User: How does this starting nanobody sit on its target, the molybdopterin synthase sulfur carrier subunit from Pseudomonadota?

Target: MIQLRYFASLREQLGRDTEAIEPSAGATVAELRAFLCARGEPWAAALAPEQRILAAVNQEMARPDSGVADGDEVAFFPPVTGG

Starting nanobody: EVQLVESGGGLVQAGGSLRLSCAASGFTVRTNIMGWYRQAPGKQRVVVASILGERLTYYSNSVKGRFTISRDNAKNTVYLQMNSLKPEDTAVYYCAKFEVSDTPSIWDMEIYWGQGTQVTVSS

In silico complex, binder last:
Amino acid sequence: MIQLRYFASLREQLGRDTEAIEPSAGATVAELRAFLCARGEPWAAALAPEQRILAAVNQEMARPDSGVADGDEVAFFPPVTGG
Amino acid sequence: EVQLVESGGGLVQAGGSLRLSCAASGFTVRTNIMGWYRQAPGKQRVVVASILGERLTYYSNSVKGRFTISRDNAKNTVYLQMNSLKPEDTAVYYCAKFEVSDTPSIWDMEIYWGQGTQVTVSS
Repeated sequence: MIQLRYFASLREQLGRDTEAIEPSAGATVAELRAFLCARGEPWAAALAPEQRILAAVNQEMARPDSGVADGDEVAFFPPVTGG
Repeated sequence: EVQLVESGGGLVQAGGSLRLSCAASGFTVRTNIMGWYRQAPGKQRVVVASILGERLTYYSNSVKGRFTISRDNAKNTVYLQMNSLKPEDTAVYYCAKFEVSDTPSIWDMEIYWGQGTQVTVSS
């Protein structure tokens, strides 16, 4: 069980703020983002490579190659905005 | 060179079953995100199912419970088992590989498509 969190405009585009997915051994933040894009719209546009989206694992800023383990919380969000 | 070759399509009566195969070369299916998409005449290509790793799967609502994505790492092949087929499932089915760049500073993604295999479900 990996807990996904979506914030700000990303939450609005996806129509939800959280979901749980099965873990995948050795998965990275980059792989999880791509897996979400593979679902098609609205995911593909919201998390597309052209979109500047940041991630955190267990409330710490993460890199594309950061690992994600069973029980982790992974947040996706746009860069800081004024609104 | 990345190559994806779909097979197993054909004509089947409603309620029937088909198994699609996607033979992959130039990469290992075990370590990649793989998926099946379909495109009906006059419509956009849409996701059917995808898989990352051993157990992380996604299914569109229209096929959940009827279709199963799986892979055989020894044969470097991804399958789509399609049961309880309906006329609405008629489409060209495409295998897809999602290549992810996960370097420390750059996230990028490319999609490689096969040529597709036709599935026709008659009523």

Reply: It covers the target helix running from A30 to R39, plus neighbouring loops. Binder I33 in CDR1 and L52, L56 and Y58 in CDR2 surround target F35, while binder R55 pairs with target E22. In CDR3, W107 lies against target A30, R33, A34, P49 and P64. Framework Y37 and V47 meet target A38 and R39, respectively. Numbering is sequential along each chain, not by an antibody scheme. All structures and binding effects here come from a prediction model, not from measurement.

User: What does T to A at binder position 57 do?

Reply: T57 in CDR2 only grazes target F35, yet predicted binding is far weaker. The model cannot place this mutant reliably. Threonine may support the loop's shape.

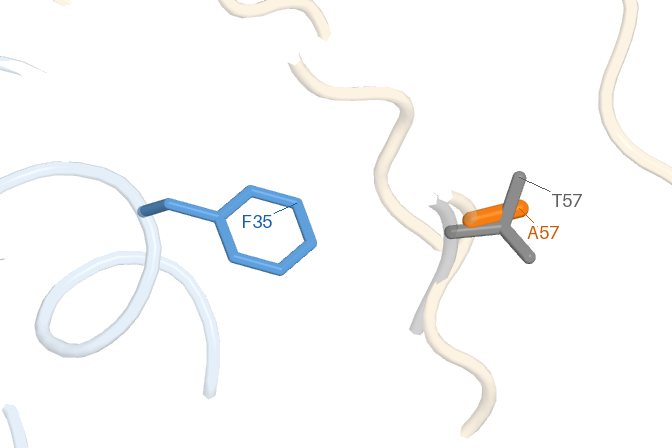
T to A at position 57 near target F35, overlaid on the earlier pose, with the old side chain gray, the new one orange and target residues blue. In every panel, a dashed line is a polar contact in that particular model; the description keeps to bonds found in a majority of the models.

User: And L to R at position 56?

Reply: L56 in CDR2 rests against target I21, S24 and F35. The mutant is much less likely to bind, by the model, and has no dependable pose. A charge probably suits this largely nonpolar patch poorly.

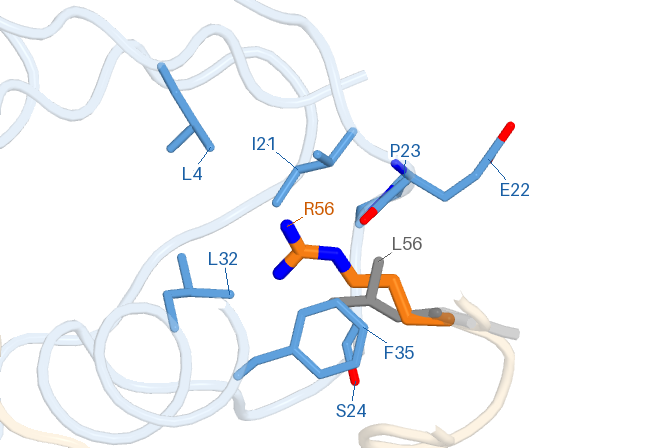
L to R at position 56, overlaid on the earlier pose, near target I21, S24 and F35.

User: What about I to L at position 51?

Reply: I51 in CDR2 has marginal contact with target F35. The edit is predicted to diminish binding sharply. No clear pose emerges, so contacts cannot explain the loss.

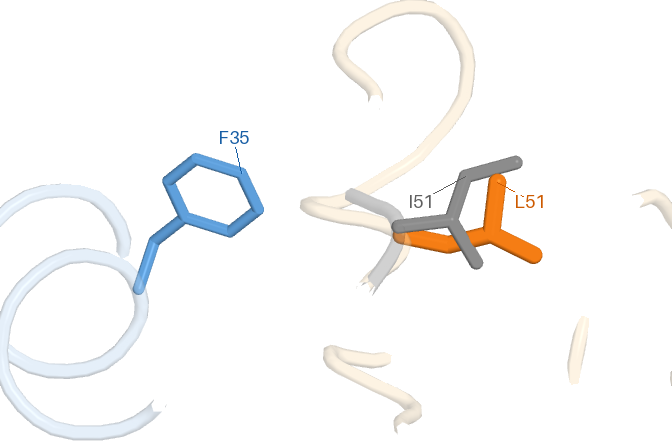
I to L at position 51, overlaid on the earlier pose, near target F35.

User: Suppose S to F at position 101 comes with I to E at position 106?

Reply: In CDR3, S101 brushes target A30 and I106 brushes target P64. Predicted binding is stronger, and this becomes the working design. F101 finds no lasting partner and E106 stays peripheral, while binder L52 gains target S24 and binder I33 loses target E31. The cause is unclear, and neither edit can be credited alone.

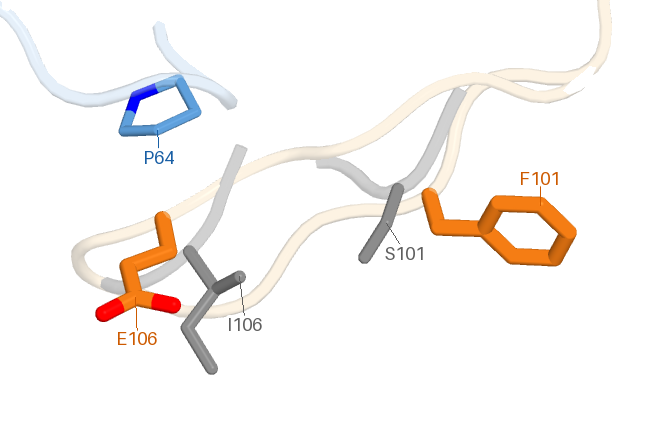
S to F at position 101 and I to E at position 106, with target P64.

User: How about T to G at position 103?

Reply: T103 in CDR3 hardly reaches target P64. The edit is predicted to boost binding and is kept. G103 makes a backbone-to-backbone hydrogen bond with target D65, perhaps because glycine lets the loop bend closer.

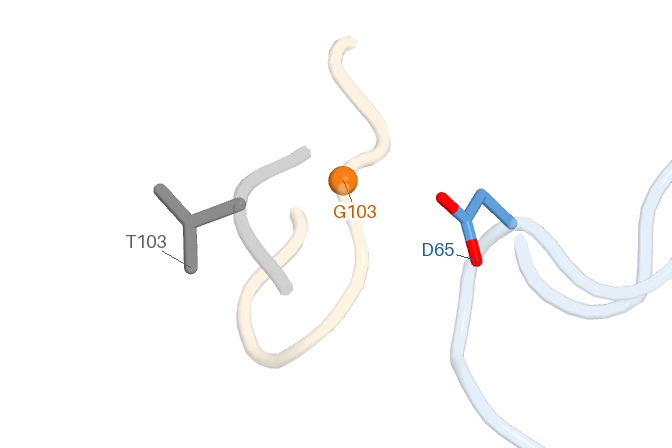
T to G at position 103, with target D65.

User: What happens with L to F at position 56?

Reply: L56 contacts target I21, S24 and F35. Predicted binding is much weaker than for the working design. The ring adds target I2, E22 and P23, but binder Y58 loses target F35, suggesting that the bulk disturbs nearby packing.

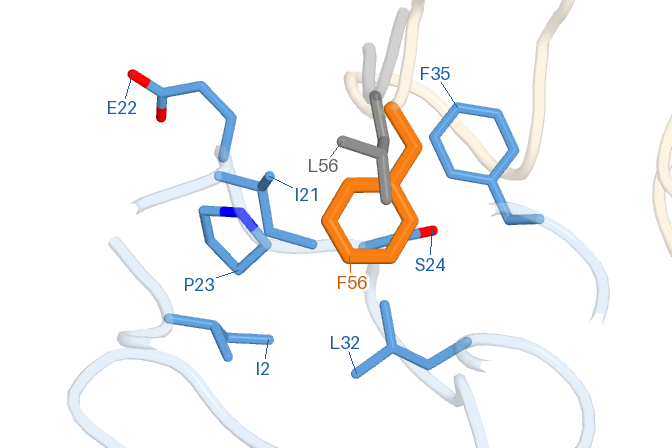
L to F at position 56, with target I2, I21, E22, P23 and F35.

User: And G to R at position 53?

Reply: G53 in CDR2 skims target S24. By the model, this mutant is far less likely to bind. Its placement is uncertain; there may be no room for a long side chain.

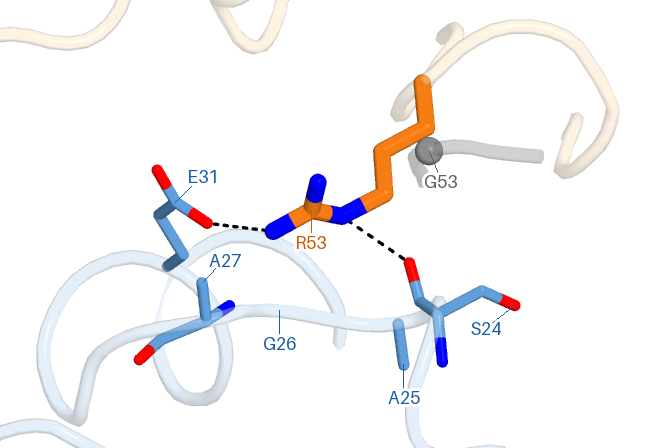
G to R at position 53, with target S24, A27 and E31.

User: What does I to V at position 51 do?

Reply: I51 lies at the edge of target F35. Predicted binding is essentially unchanged, and isoleucine stays. Valine makes the same faint contact. Both branch at the beta carbon, unlike leucine, which may matter for supporting CDR2.

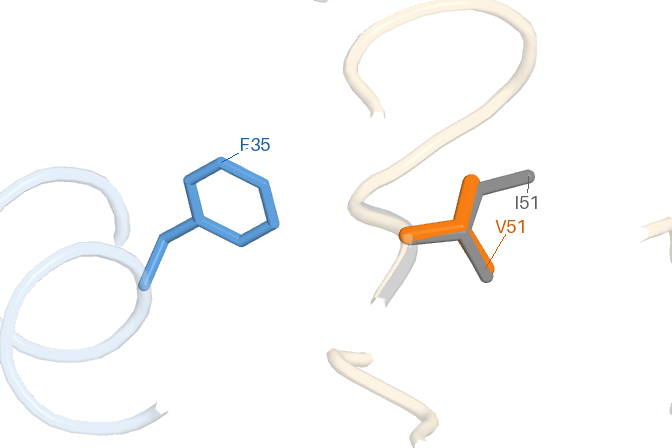
I to V at position 51, with target F35.

User: What about L to F at position 52 with P to E at position 104?

Reply: L52 touches target S24, E31 and F35, with a backbone hydrogen bond to S24; P104 in CDR3 grazes target R63, P64 and D65. The mutant is about as likely to bind, by the model, and neither edit is kept. F52 adds target A27 and E104 leans on target R63, while binder L56 loses target S24. Gains and losses may cancel.

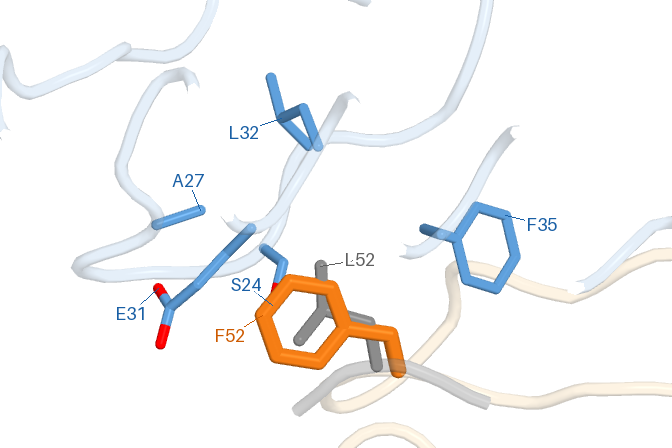
L to F at position 52, with target S24, A27, E31 and F35.

User: And D to Y at position 108?

Reply: D108 in CDR3 just reaches target P49. Predicted binding is weaker. Tyrosine holds no steady contact, leaving the loss without an obvious explanation at the interface.

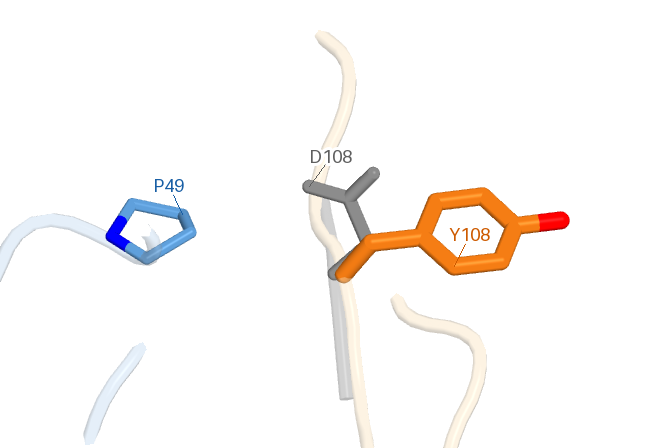
D to Y at position 108, with target P49.

User: How does D to A at position 102 fare?

Reply: D102 in CDR3 hydrogen-bonds to target T28, touches target A30, P64 and D65, and sits near target E31. The mutant is more likely to bind, by the model, and becomes the working design. Alanine retains target P64 and D65. Removing a negative charge beside the target's E31 probably outweighs the lost hydrogen bond.

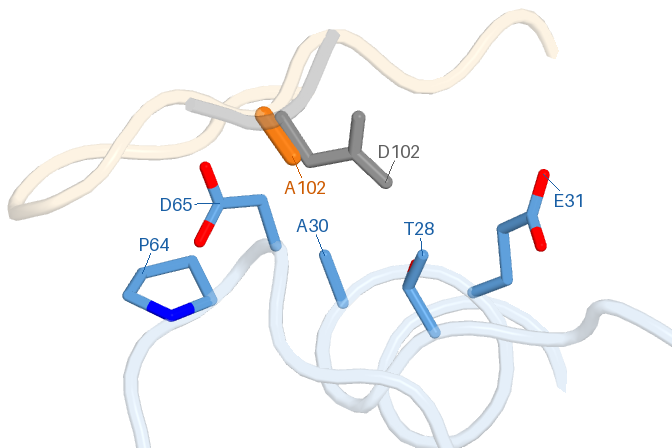
D to A at position 102, with target T28, E31, P64 and D65.

User: What about I to Q at position 33?

Reply: I33 in CDR1 sits against target A34 and F35. The edit is predicted to diminish binding greatly, and no reliable pose results. A polar amide is probably a poor match for this hydrophobic surface.

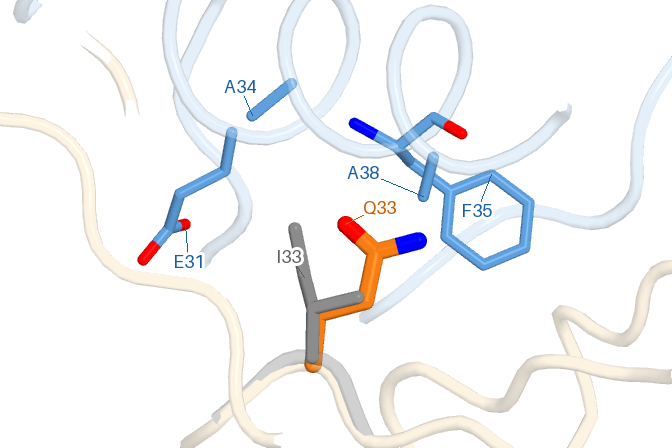
I to Q at position 33, overlaid on the earlier pose, near target A34 and F35.

User: And L to I at position 56?

Reply: L56 still meets target I21, S24 and F35. With its isomer, predicted binding is far weaker. Isoleucine trades target I21 for E22 and P23, and binder L52 loses target E31. Since arginine and phenylalanine also fare badly, leucine's shape seems to matter beyond its hydrophobicity.

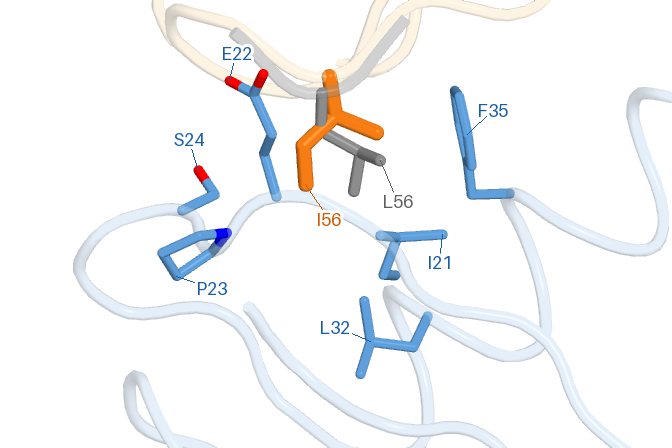
L to I at position 56, with target I21, E22, P23, S24 and F35.

User: Suppose W to Y at position 107 joins D to V at position 108?

Reply: W107 spans target A30, R33, A34, P49 and P64, and D108 brushes target P49. Together the edits are predicted to diminish binding. Y107 keeps those partners and hydrogen-bonds to the backbone of target A34, while V108 has no stable contact. Either edit could be responsible.

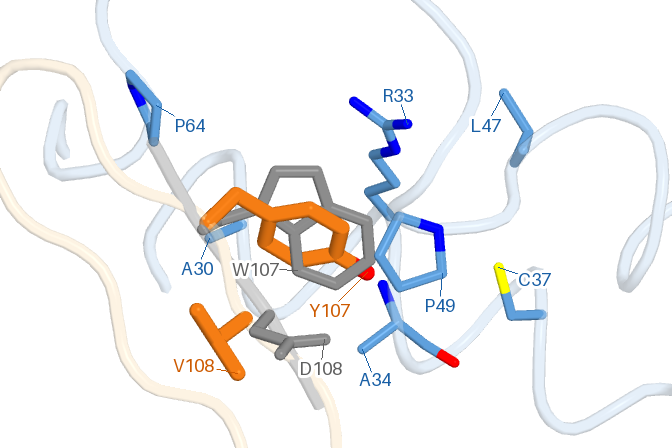
W to Y at position 107 and D to V at position 108, with target R33, A34, P49 and P64.

User: What if W to Y at position 107 comes with L to F at position 52?

Reply: W107 bridges the target helix and prolines, while L52 touches target S24, E31 and F35. This mutant is less likely to bind, by the model. F52 adds target A27, and Y107 swaps packing against target A34 for a hydrogen bond to its backbone. Both tyrosine mutants lose ground, hinting that the larger ring fits better, though neither isolates that edit.

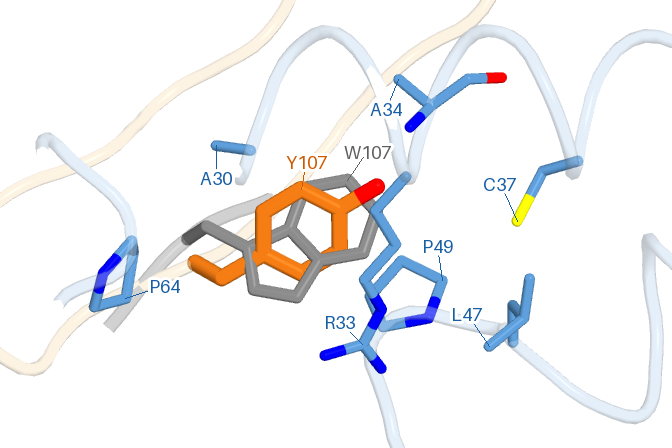
W to Y at position 107, with target A30, R33, A34, P49 and P64.

User: How about R to G at position 55?

Reply: R55 in CDR2 forms a salt bridge with target E22. Predicted binding becomes much weaker. Glycine only skirts target E22 and P23, and binder L52 loses target S24. The missing charge pair is a likely cause, perhaps with a looser loop.

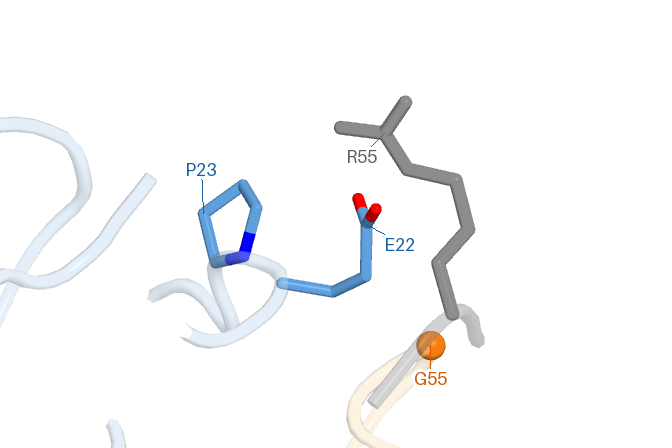
R to G at position 55, with target E22 and P23.

User: And R to G at position 55 plus W to F at position 107?

Reply: R55 pairs with target E22, and W107 lies between the target helix, P49 and P64. The model finds this mutant far less likely to bind and gives no trustworthy pose. The glycine edit alone causes a large loss, so phenylalanine's share is unknown.

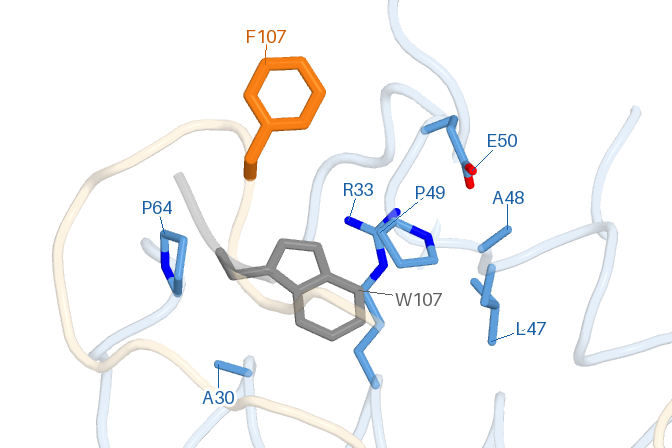
W to F at position 107, with target A30, R33, P49 and P64.

User: What does L to V at position 52 do?

Reply: L52 reaches target S24, E31 and F35. The edit is predicted to diminish binding severely. Valine keeps only target F35, which binder Y58 no longer contacts. It appears too short to fill the space.

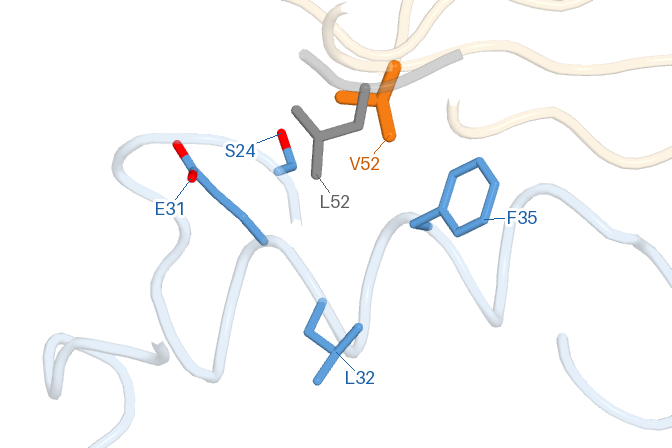
L to V at position 52, with target S24, E31 and F35.

User: What about L to Y at position 52 with L to K at position 56?

Reply: Both leucines touch target S24 and F35, with L52 also on target E31 and L56 on target I21. Predicted binding is far weaker. Y52 hydrogen-bonds to target E31 and K56 to the backbone of target E22, but both lose target S24, and binder Y58 loses target F35. The new bonds apparently cannot offset the disrupted packing, though neither edit is isolated.

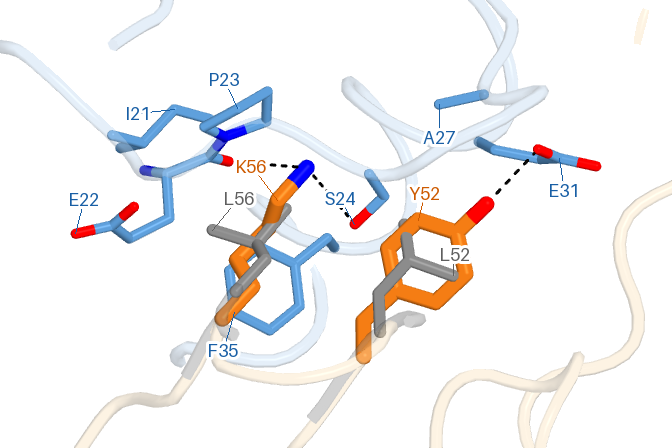
L to Y at position 52 and L to K at position 56, with target E22, S24, E31 and F35.

User: Which design ranks highest overall?

Reply: The working design carrying S to F at position 101, D to A at position 102, T to G at position 103 and I to E at position 106. Its predicted binding is far stronger than the starting design's, with a confidently modelled interface.

Its sequence: EVQLVESGGGLVQAGGSLRLSCAASGFTVRTNIMGWYRQAPGKQRVVVASILGERLTYYSNSVKGRFTISRDNAKNTVYLQMNSLKPEDTAVYYCAKFEVFAGPSEWDMEIYWGQGTQVTVSS

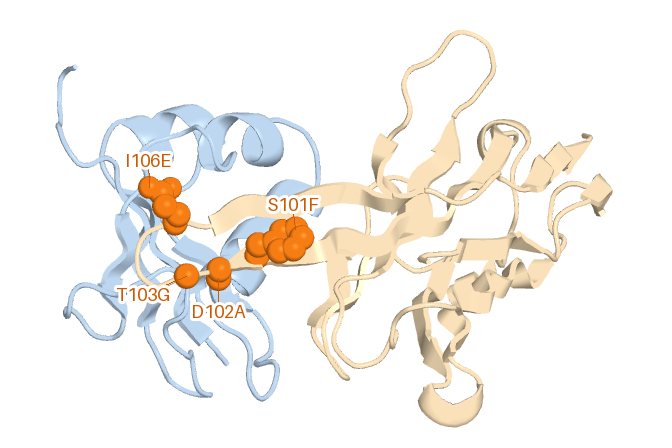
The whole final complex, with the target pale blue, the binder pale orange and side chains that differ from the start as orange spheres.

User: What does this target want from a binder?

Reply: The predictions favor snug hydrophobic packing around target F35, supplied by binder I33, L52, L56 and Y58, and a positive R55 facing target E22. Position 56 prefers leucine, while 52 tolerates phenylalanine in one pairing. Nearby, they favor isoleucine or valine at 51, G53 and T57, despite little direct contact.

In CDR3, they favor a small, uncharged residue at 102 near target E31, glycine at 103 for backbone bonding to target D65, aspartate over tyrosine at 108, and probably tryptophan at 107. Binder F101 and E106 are supported only as a pair. The changes to avoid are a polar side chain at 33, a short one at 52, bulk at 53, glycine at 55, a new shape or charge at 56, and a negative charge at 102.